Biochemist: This site on a Sel1 repeat family protein from Bradyrhizobium sp. STM 3809 is mostly helical and mixes charged with nonpolar side chains. How can a nanobody cover the greasy parts while satisfying the polar ones?

The target is: MRRRSKIAVAVVAFVFGAATADARPRGDGWAAFARGDYLRAAALLAPIAHRGDPRAMTALGYMYGHGFGVPQSYESAVELYIAAAESGEPAAQYLLGLSYDKGHGVGQDDVLAYKWLSLAAAAAPGHQREPYLRIRDAVAFKMSPDEVVEGQRLALEWRRGQSSRAKLIAPEAGL

The starting nanobody is: DVQLVESGGGLVQPGGSLRLSCAASESFFKHRAMAWYRQGPGEQRELVAVIYYSGLTFYADSVKGRFTISRDNAKNMVYLLMSNLRPEDTAVYYCNRFYSRPWGQGTQVTVSS

Backbone model:
Amino acid sequence: MRRRSKIAVAVVAFVFGAATADARPRGDGWAAFARGDYLRAAALLAPIAHRGDPRAMTALGYMYGHGFGVPQSYESAVELYIAAAESGEPAAQYLLGLSYDKGHGVGQDDVLAYKWLSLAAAAAPGHQREPYLRIRDAVAFKMSPDEVVEGQRLALEWRRGQSSRAKLIAPEAGL
Amino acid sequence: DVQLVESGGGLVQPGGSLRLSCAASESFFKHRAMAWYRQGPGEQRELVAVIYYSGLTFYADSVKGRFTISRDNAKNMVYLLMSNLRPEDTAVYYCNRFYSRPWGQGTQVTVSS
Repeated sequence: MRRRSKIAVAVVAFVFGAATADARPRGDGWAAFARGDYLRAAALLAPIAHRGDPRAMTALGYMYGHGFGVPQSYESAVELYIAAAESGEPAAQYLLGLSYDKGHGVGQDDVLAYKWLSLAAAAAPGHQREPYLRIRDAVAFKMSPDEVVEGQRLALEWRRGQSSRAKLIAPEAGL
Repeated sequence: DVQLVESGGGLVQPGGSLRLSCAASESFFKHRAMAWYRQGPGEQRELVAVIYYSGLTFYADSVKGRFTISRDNAKNMVYLLMSNLRPEDTAVYYCNRFYSRPWGQGTQVTVSS
């Protein structure tokens, strides 16, 4: 098993896994995504993503980021991750954090990577939290103390504003 | 600090057309998917159309084939061309980033029955 393929499969299972009860597959698109049939997954999930489903946005973004079932595009991936991350989707917050850490589709920025990875870890259920923290801490290792404090401040500021955003735009109400 | 301004609404007869405009600051607009939403009287705000920075577009089923979203990235503008308008399209229309606030004042579209 190639390291690149093994890492991609592990990220998909870890980030999008079926362990959450409310993440149950809702038709052929999610089943196709879970088994790696990305051509079918992209075709079936894209309409769902564009109607505002944050999980579908995240999955479609992931497929763009890797060129799975669609031509590879970091810019398209980040556009979808930002939309889903701002709605509070933990998987998107994690992938957005990674995008800032790598400079994929956005300029590299450790402070913003730290912010989004911290938010992802705070929202992550169960065993997903520790791996997210480990990645955040790896980013923090490259940062000055002042940059870490700024990343923490930005995460708290975002969290403080979240109830106002949710009140104005229900994630699925506008569908 | 004003991040976006909607305009172009008005009163129109059924079957008519309107073009809505949204001006945004560069920092609000760049690398962001933009969307039009609408809110009728006593209703929740609903998504009408989305356009990605790349130019890819998606529409709510209720407006597909009648509405066209477009953007000018050089001018930081988003547009919604509404054709074949129906009374049920009567709403305040809002432009925003696909997931985000703040909301502008919106622009009223009224389709007289």

Structural biologist: All the structures and binding outcomes here come from computation, not measurement. Numbering runs sequentially along each chain, without an antibody scheme. Mutated residues are the nanobody's, and the partners they touch are the target's. Each mutant is compared with the best design so far, the reference.

Biochemist: What about R32→A in CDR1 with Y52→D in CDR2?

Structural biologist: The start has no reliable pose, so the old contacts are unknown. The pair is computed to be unfavorable and is dropped. Its placement is also uncertain, leaving no structural explanation.

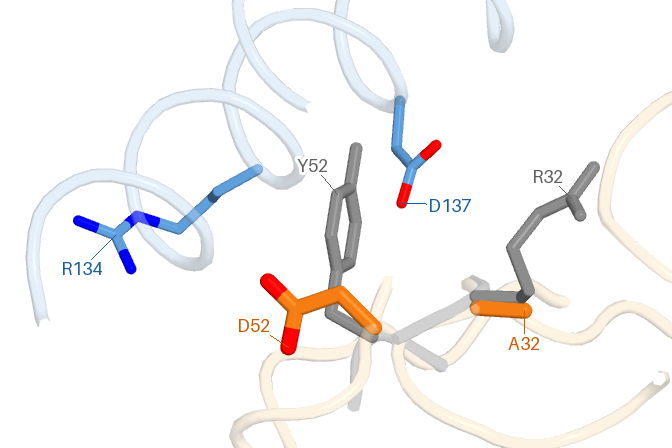
R32→A and Y52→D near target R134 and D137, with the old binder overlaid on the new pose; old side chains are gray, new ones orange and target residues blue. Only one of the repeated predictions is pictured each time, with dashes for its possible hydrogen bonds; the discussion ignores those that don't recur across predictions.

Biochemist: And L56→N with F58→Y, both in CDR2?

Structural biologist: Again the old contacts are unknown. Predicted affinity rises, making this the reference. A defined pose emerges, with Y58 against target H50 and N56 grazing Y64 and S76. Added polarity may suit this surface, though neither mutation can be credited alone.

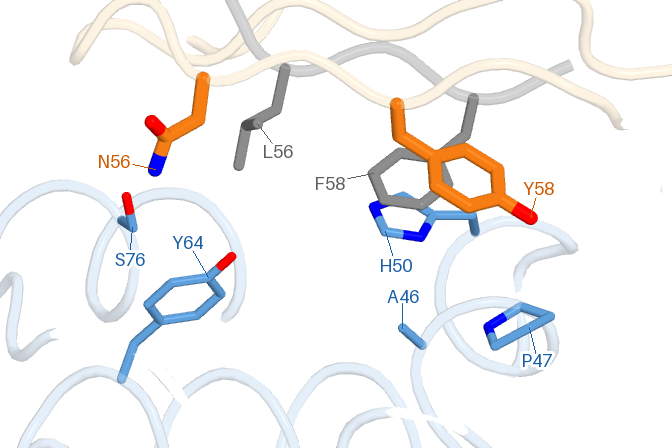
L56→N and F58→Y beside target P47, H50, Y64 and S76.

Biochemist: What does A33→S do in CDR1?

Structural biologist: A33 rests against target E79. Predicted binding is much weaker, and the pose becomes uncertain. There may be little room for anything beyond a methyl group, so alanine stays.

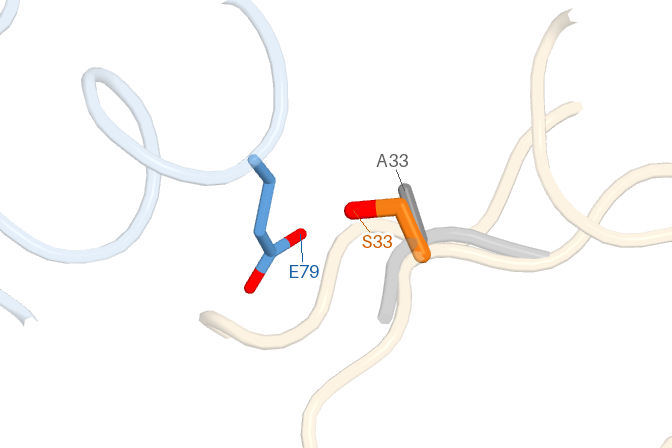
A33→S near target E79, overlaid on the earlier pose.

Biochemist: How about Y52→L with F98→W in CDR3?

Structural biologist: Y52 hydrogen-bonds to target H50 and lies against S76, E79 and L80, while F98 contacts H50, M57 and A83. This is a large predicted loss, with no dependable pose. Leucine cannot make that bond, and tryptophan may be too bulky.

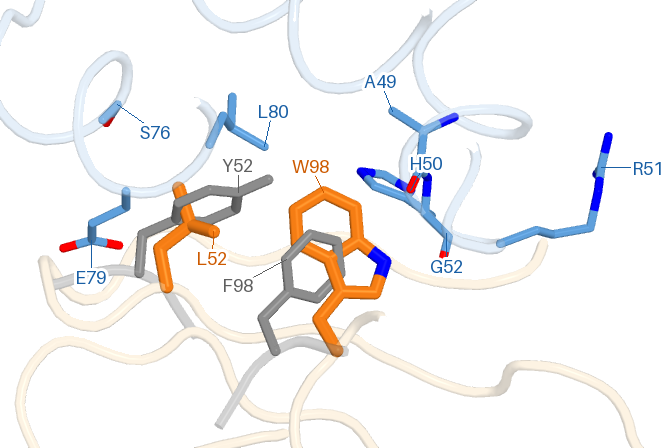
Y52→L and F98→W among target H50, S76, E79 and L80.

Biochemist: And Y52→F alone?

Structural biologist: That removes the hydroxyl from the ring contacting target H50. Predicted affinity falls sharply, and the nanobody cannot be placed reliably. Since the ring remains, the hydrogen bond probably matters greatly.

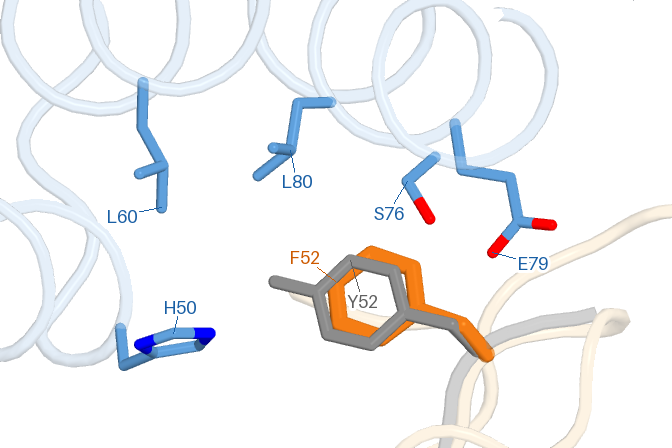
Y52→F near target H50, S76, E79 and L80, overlaid on the earlier pose.

Biochemist: What happens with Y99→W in CDR3?

Structural biologist: Y99 hydrogen-bonds to the backbone of target H50, R51 and G52, and packs against those residues and M57. The mutant outperforms in silico and becomes the reference. W99 keeps the packing partners but bonds only to the H50 backbone. Its broader ring plausibly more than repays the lost bonds.

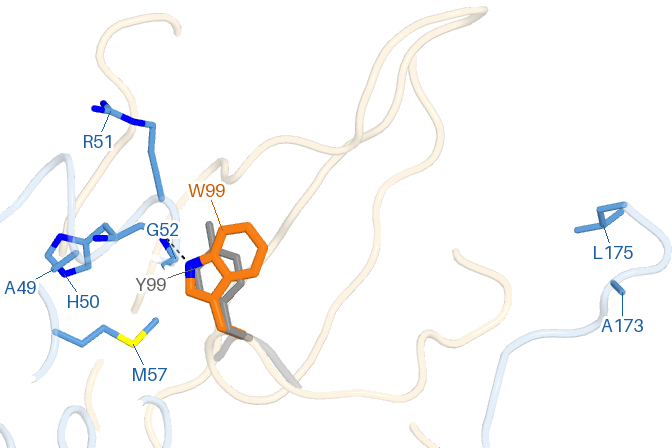
Y99→W beside target H50, R51, G52 and M57.

Biochemist: Next door, what about F98→N?

Structural biologist: F98 now touches target H50, M57, L80 and A83. The mutation is computed to be strongly unfavorable, leaving the pose unresolved. A small amide is probably a poor match for that largely nonpolar patch.

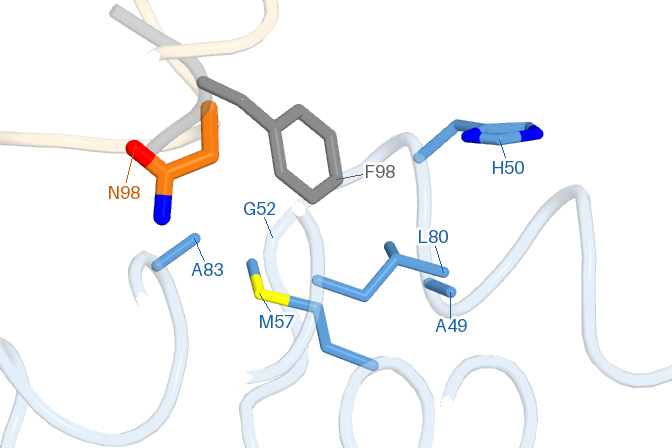
F98→N among target H50, M57, L80 and A83.

Biochemist: And R32→Q?

Structural biologist: R32 leans on target I82. Predicted binding is far weaker, without a trustworthy pose. Arginine's long chain may cover I82 while its charge complements nearby acidic residues; glutamine is shorter and neutral.

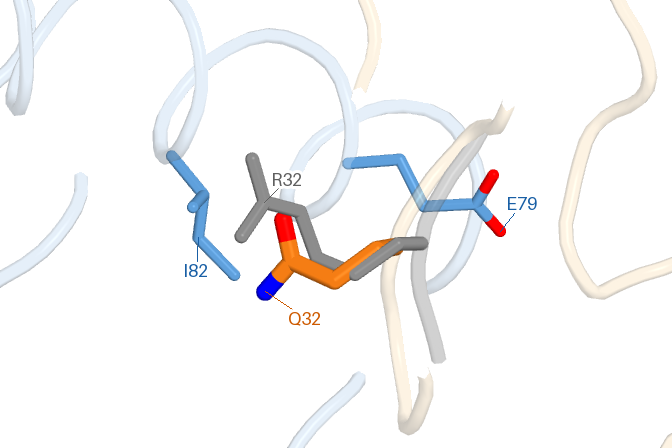
R32→Q near target E79 and I82.

Biochemist: What about R32→D with W99→N?

Structural biologist: R32 covers target I82, and W99 covers H50 through G52 and M57. Predicted affinity drops steeply, and no clear pose remains. A negative charge near target E79 and the missing indole could each contribute.

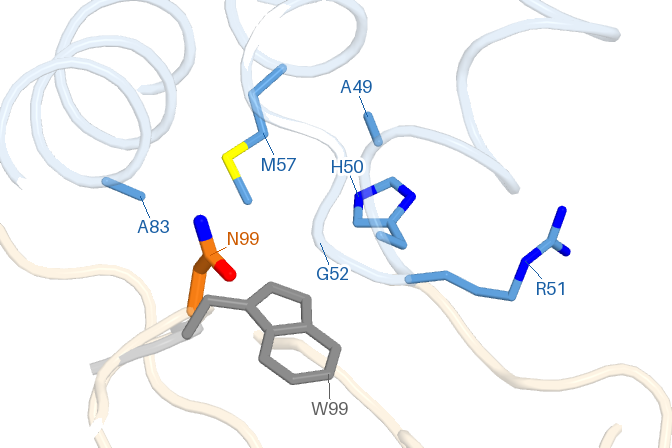
W99→N near target H50, R51, G52 and M57, overlaid on the earlier pose.

Biochemist: And R32→Y with F98→D?

Structural biologist: These replace the arginine on target I82 and the ring on H50, M57, L80 and A83. The mutant underperforms badly in silico, with uncertain placement. Burying aspartate would probably be costly, but tyrosine's share cannot be separated.

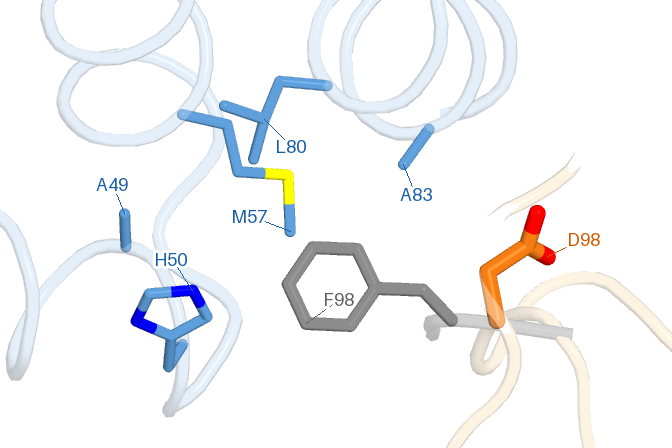
F98→D near target H50, M57, L80 and A83, overlaid on the earlier pose.

Biochemist: How does A33→K with W99→S fare?

Structural biologist: A33 touches target E79 and bonds to it through its own backbone; W99 spans H50 through G52 and M57. The predicted loss is large and the pose unreliable, so the reference stands. Lysine may crowd the interface, and serine offers little packing surface.

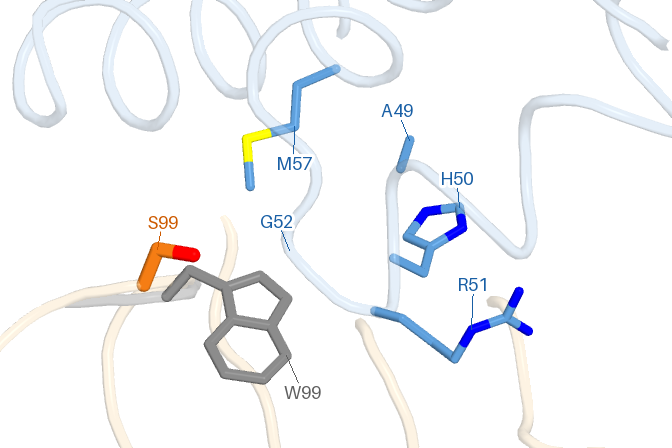
W99→S near target H50, R51, G52 and M57, overlaid on the earlier pose.

Biochemist: What about S54→A in CDR2?

Structural biologist: S54 only brushes target S76 and E79. Predicted binding is much stronger, and this becomes the reference. A54 merely grazes E75, but the nanobody's N56 gains a hydrogen bond to target S76. The loop may settle better, though the contacts hardly explain so large an effect.

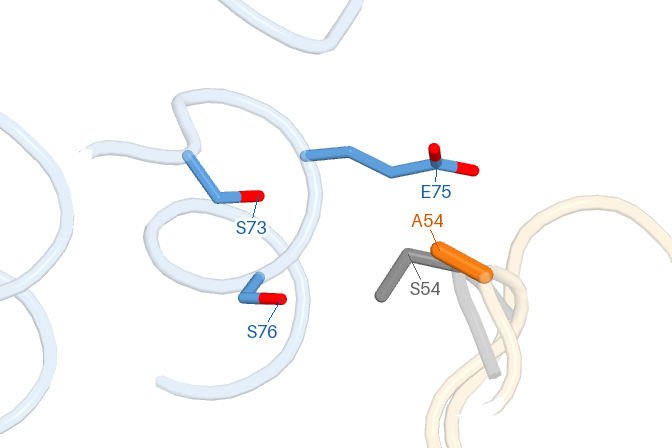
S54→A beside target S73, E75 and S76.

Biochemist: And N56→D with Y58→F?

Structural biologist: N56 makes that bond to S76, and Y58 sits against target P47 and H50. Predicted affinity falls. F58 keeps both contacts, whereas D56 loses the bond and just skims Y64. That points toward position 56, without isolating it.

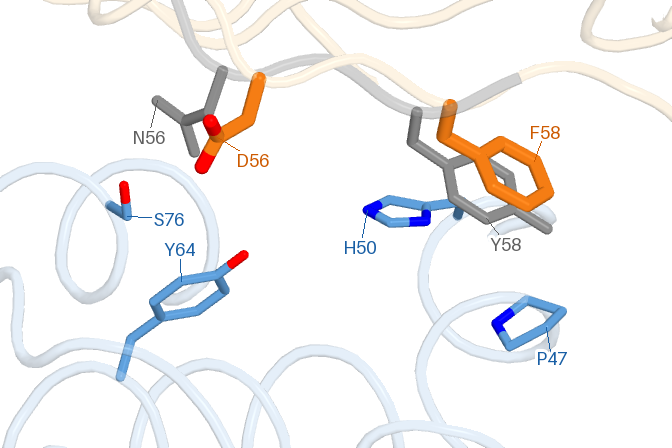
N56→D and Y58→F beside target P47, H50, Y64 and S76.

Biochemist: What does H31→L do in CDR1?

Structural biologist: H31 hydrogen-bonds to target E75. The mutation is computed to be unfavorable. L31 scarcely reaches E79, and its inability to hydrogen-bond through its side chain is the likely cost.

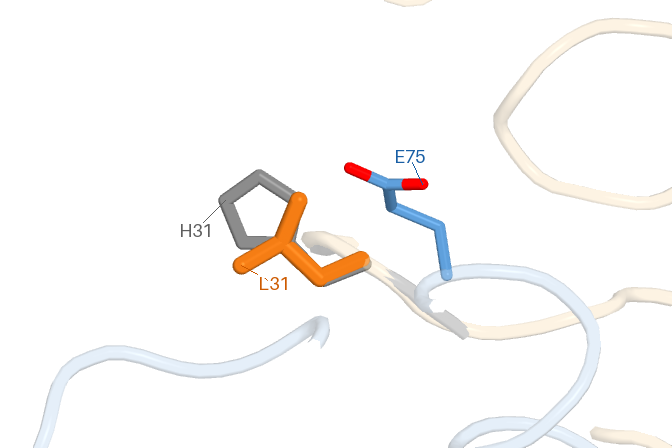
H31→L near target E75.

Biochemist: How about W99→L with P102→I in CDR3?

Structural biologist: W99 has its packing and its bond to the target H50 backbone; P102 has no lasting contact. Predicted binding is much weaker. The pose shifts, L99 keeps only G52 and M57, and I102 finds no steady partner. Nanobody A33 and F98 also lose their packing on target E79 and L80, respectively. The indole may help position the whole interface, although replacing proline could also alter the loop.

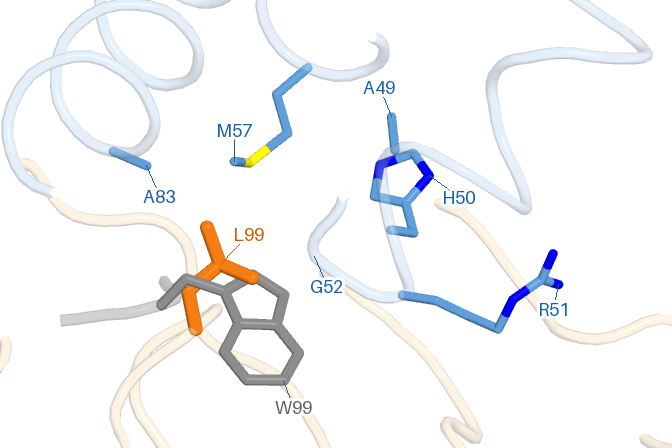
W99→L beside target H50, R51, G52 and M57.

Biochemist: And Y53→S in CDR2 with R101→G in CDR3?

Structural biologist: Y53 lies against target E75 and has a backbone hydrogen bond to E79, while R101 contacts L168. The pair gives a predicted gain and becomes the reference. S53 keeps the backbone bond and adds a side-chain bond to E79; G101 only grazes I169. Nanobody H31 gains contact with target V106, while A33 loses its bond to E79, and both A33 and Y52 stop packing there. Serine may suit that carboxylate better, but glycine could contribute too.

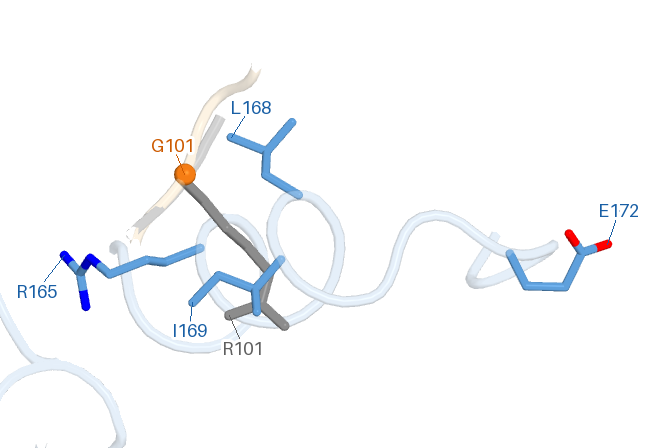
R101→G near target R165, L168, I169 and E172.

Biochemist: What about A33→V?

Structural biologist: A33 now makes only glancing contact with target E79. The mutant underperforms by a wide margin in silico. V33 does pack against E79, but nanobody L47 loses target H50, N56 loses its bond to S76, and F98 loses A83. The extra bulk seems to pry other contacts apart.

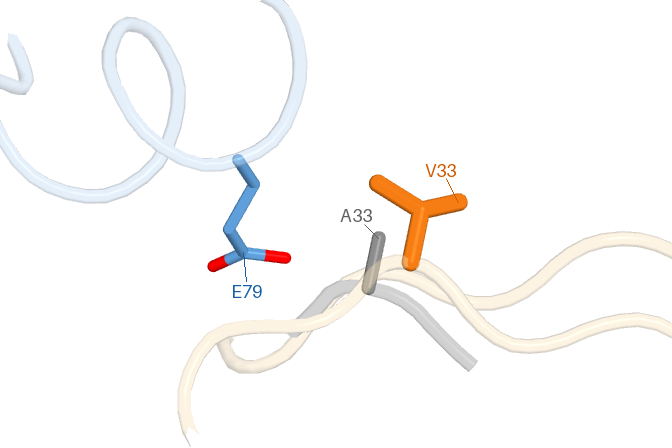
A33→V beside target E79.

Biochemist: Which design comes out best overall?

Structural biologist: The one carrying Y53→S, S54→A, L56→N, F58→Y, Y99→W and R101→G. It has a confidently modelled interface and far stronger predicted binding than the start.

Its sequence is: DVQLVESGGGLVQPGGSLRLSCAASESFFKHRAMAWYRQGPGEQRELVAVIYSAGNTYYADSVKGRFTISRDNAKNMVYLLMSNLRPEDTAVYYCNRFWSGPWGQGTQVTVSS

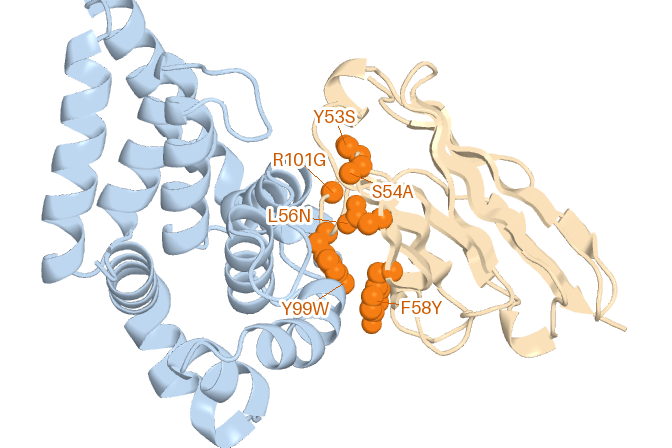
The final complex, with the target pale blue, the nanobody pale orange and side chains that differ from the start as orange spheres.

Biochemist: So what does this target want from a binder?

Structural biologist: The predictions favor surrounding target H50, here with nanobody L47, V50, Y52, Y58, F98 and W99. Position 52 wants tyrosine with its hydroxyl, 98 a phenyl ring against target M57 and A83, and 99 a broad aromatic that bonds to the H50 backbone.

Around that core, they favor arginine at 32 over target I82 and histidine at 31, which ends up bonding to the target G105 backbone. Small, neutral polar residues fit at 53, facing target E79, and at 56, facing Y64 and S76, though both arrive in paired mutations. Alanine is preferred at 33 and 54. The predictions argue against enlarging position 33, replacing R32, or trading the central aromatics for aliphatic or small polar side chains.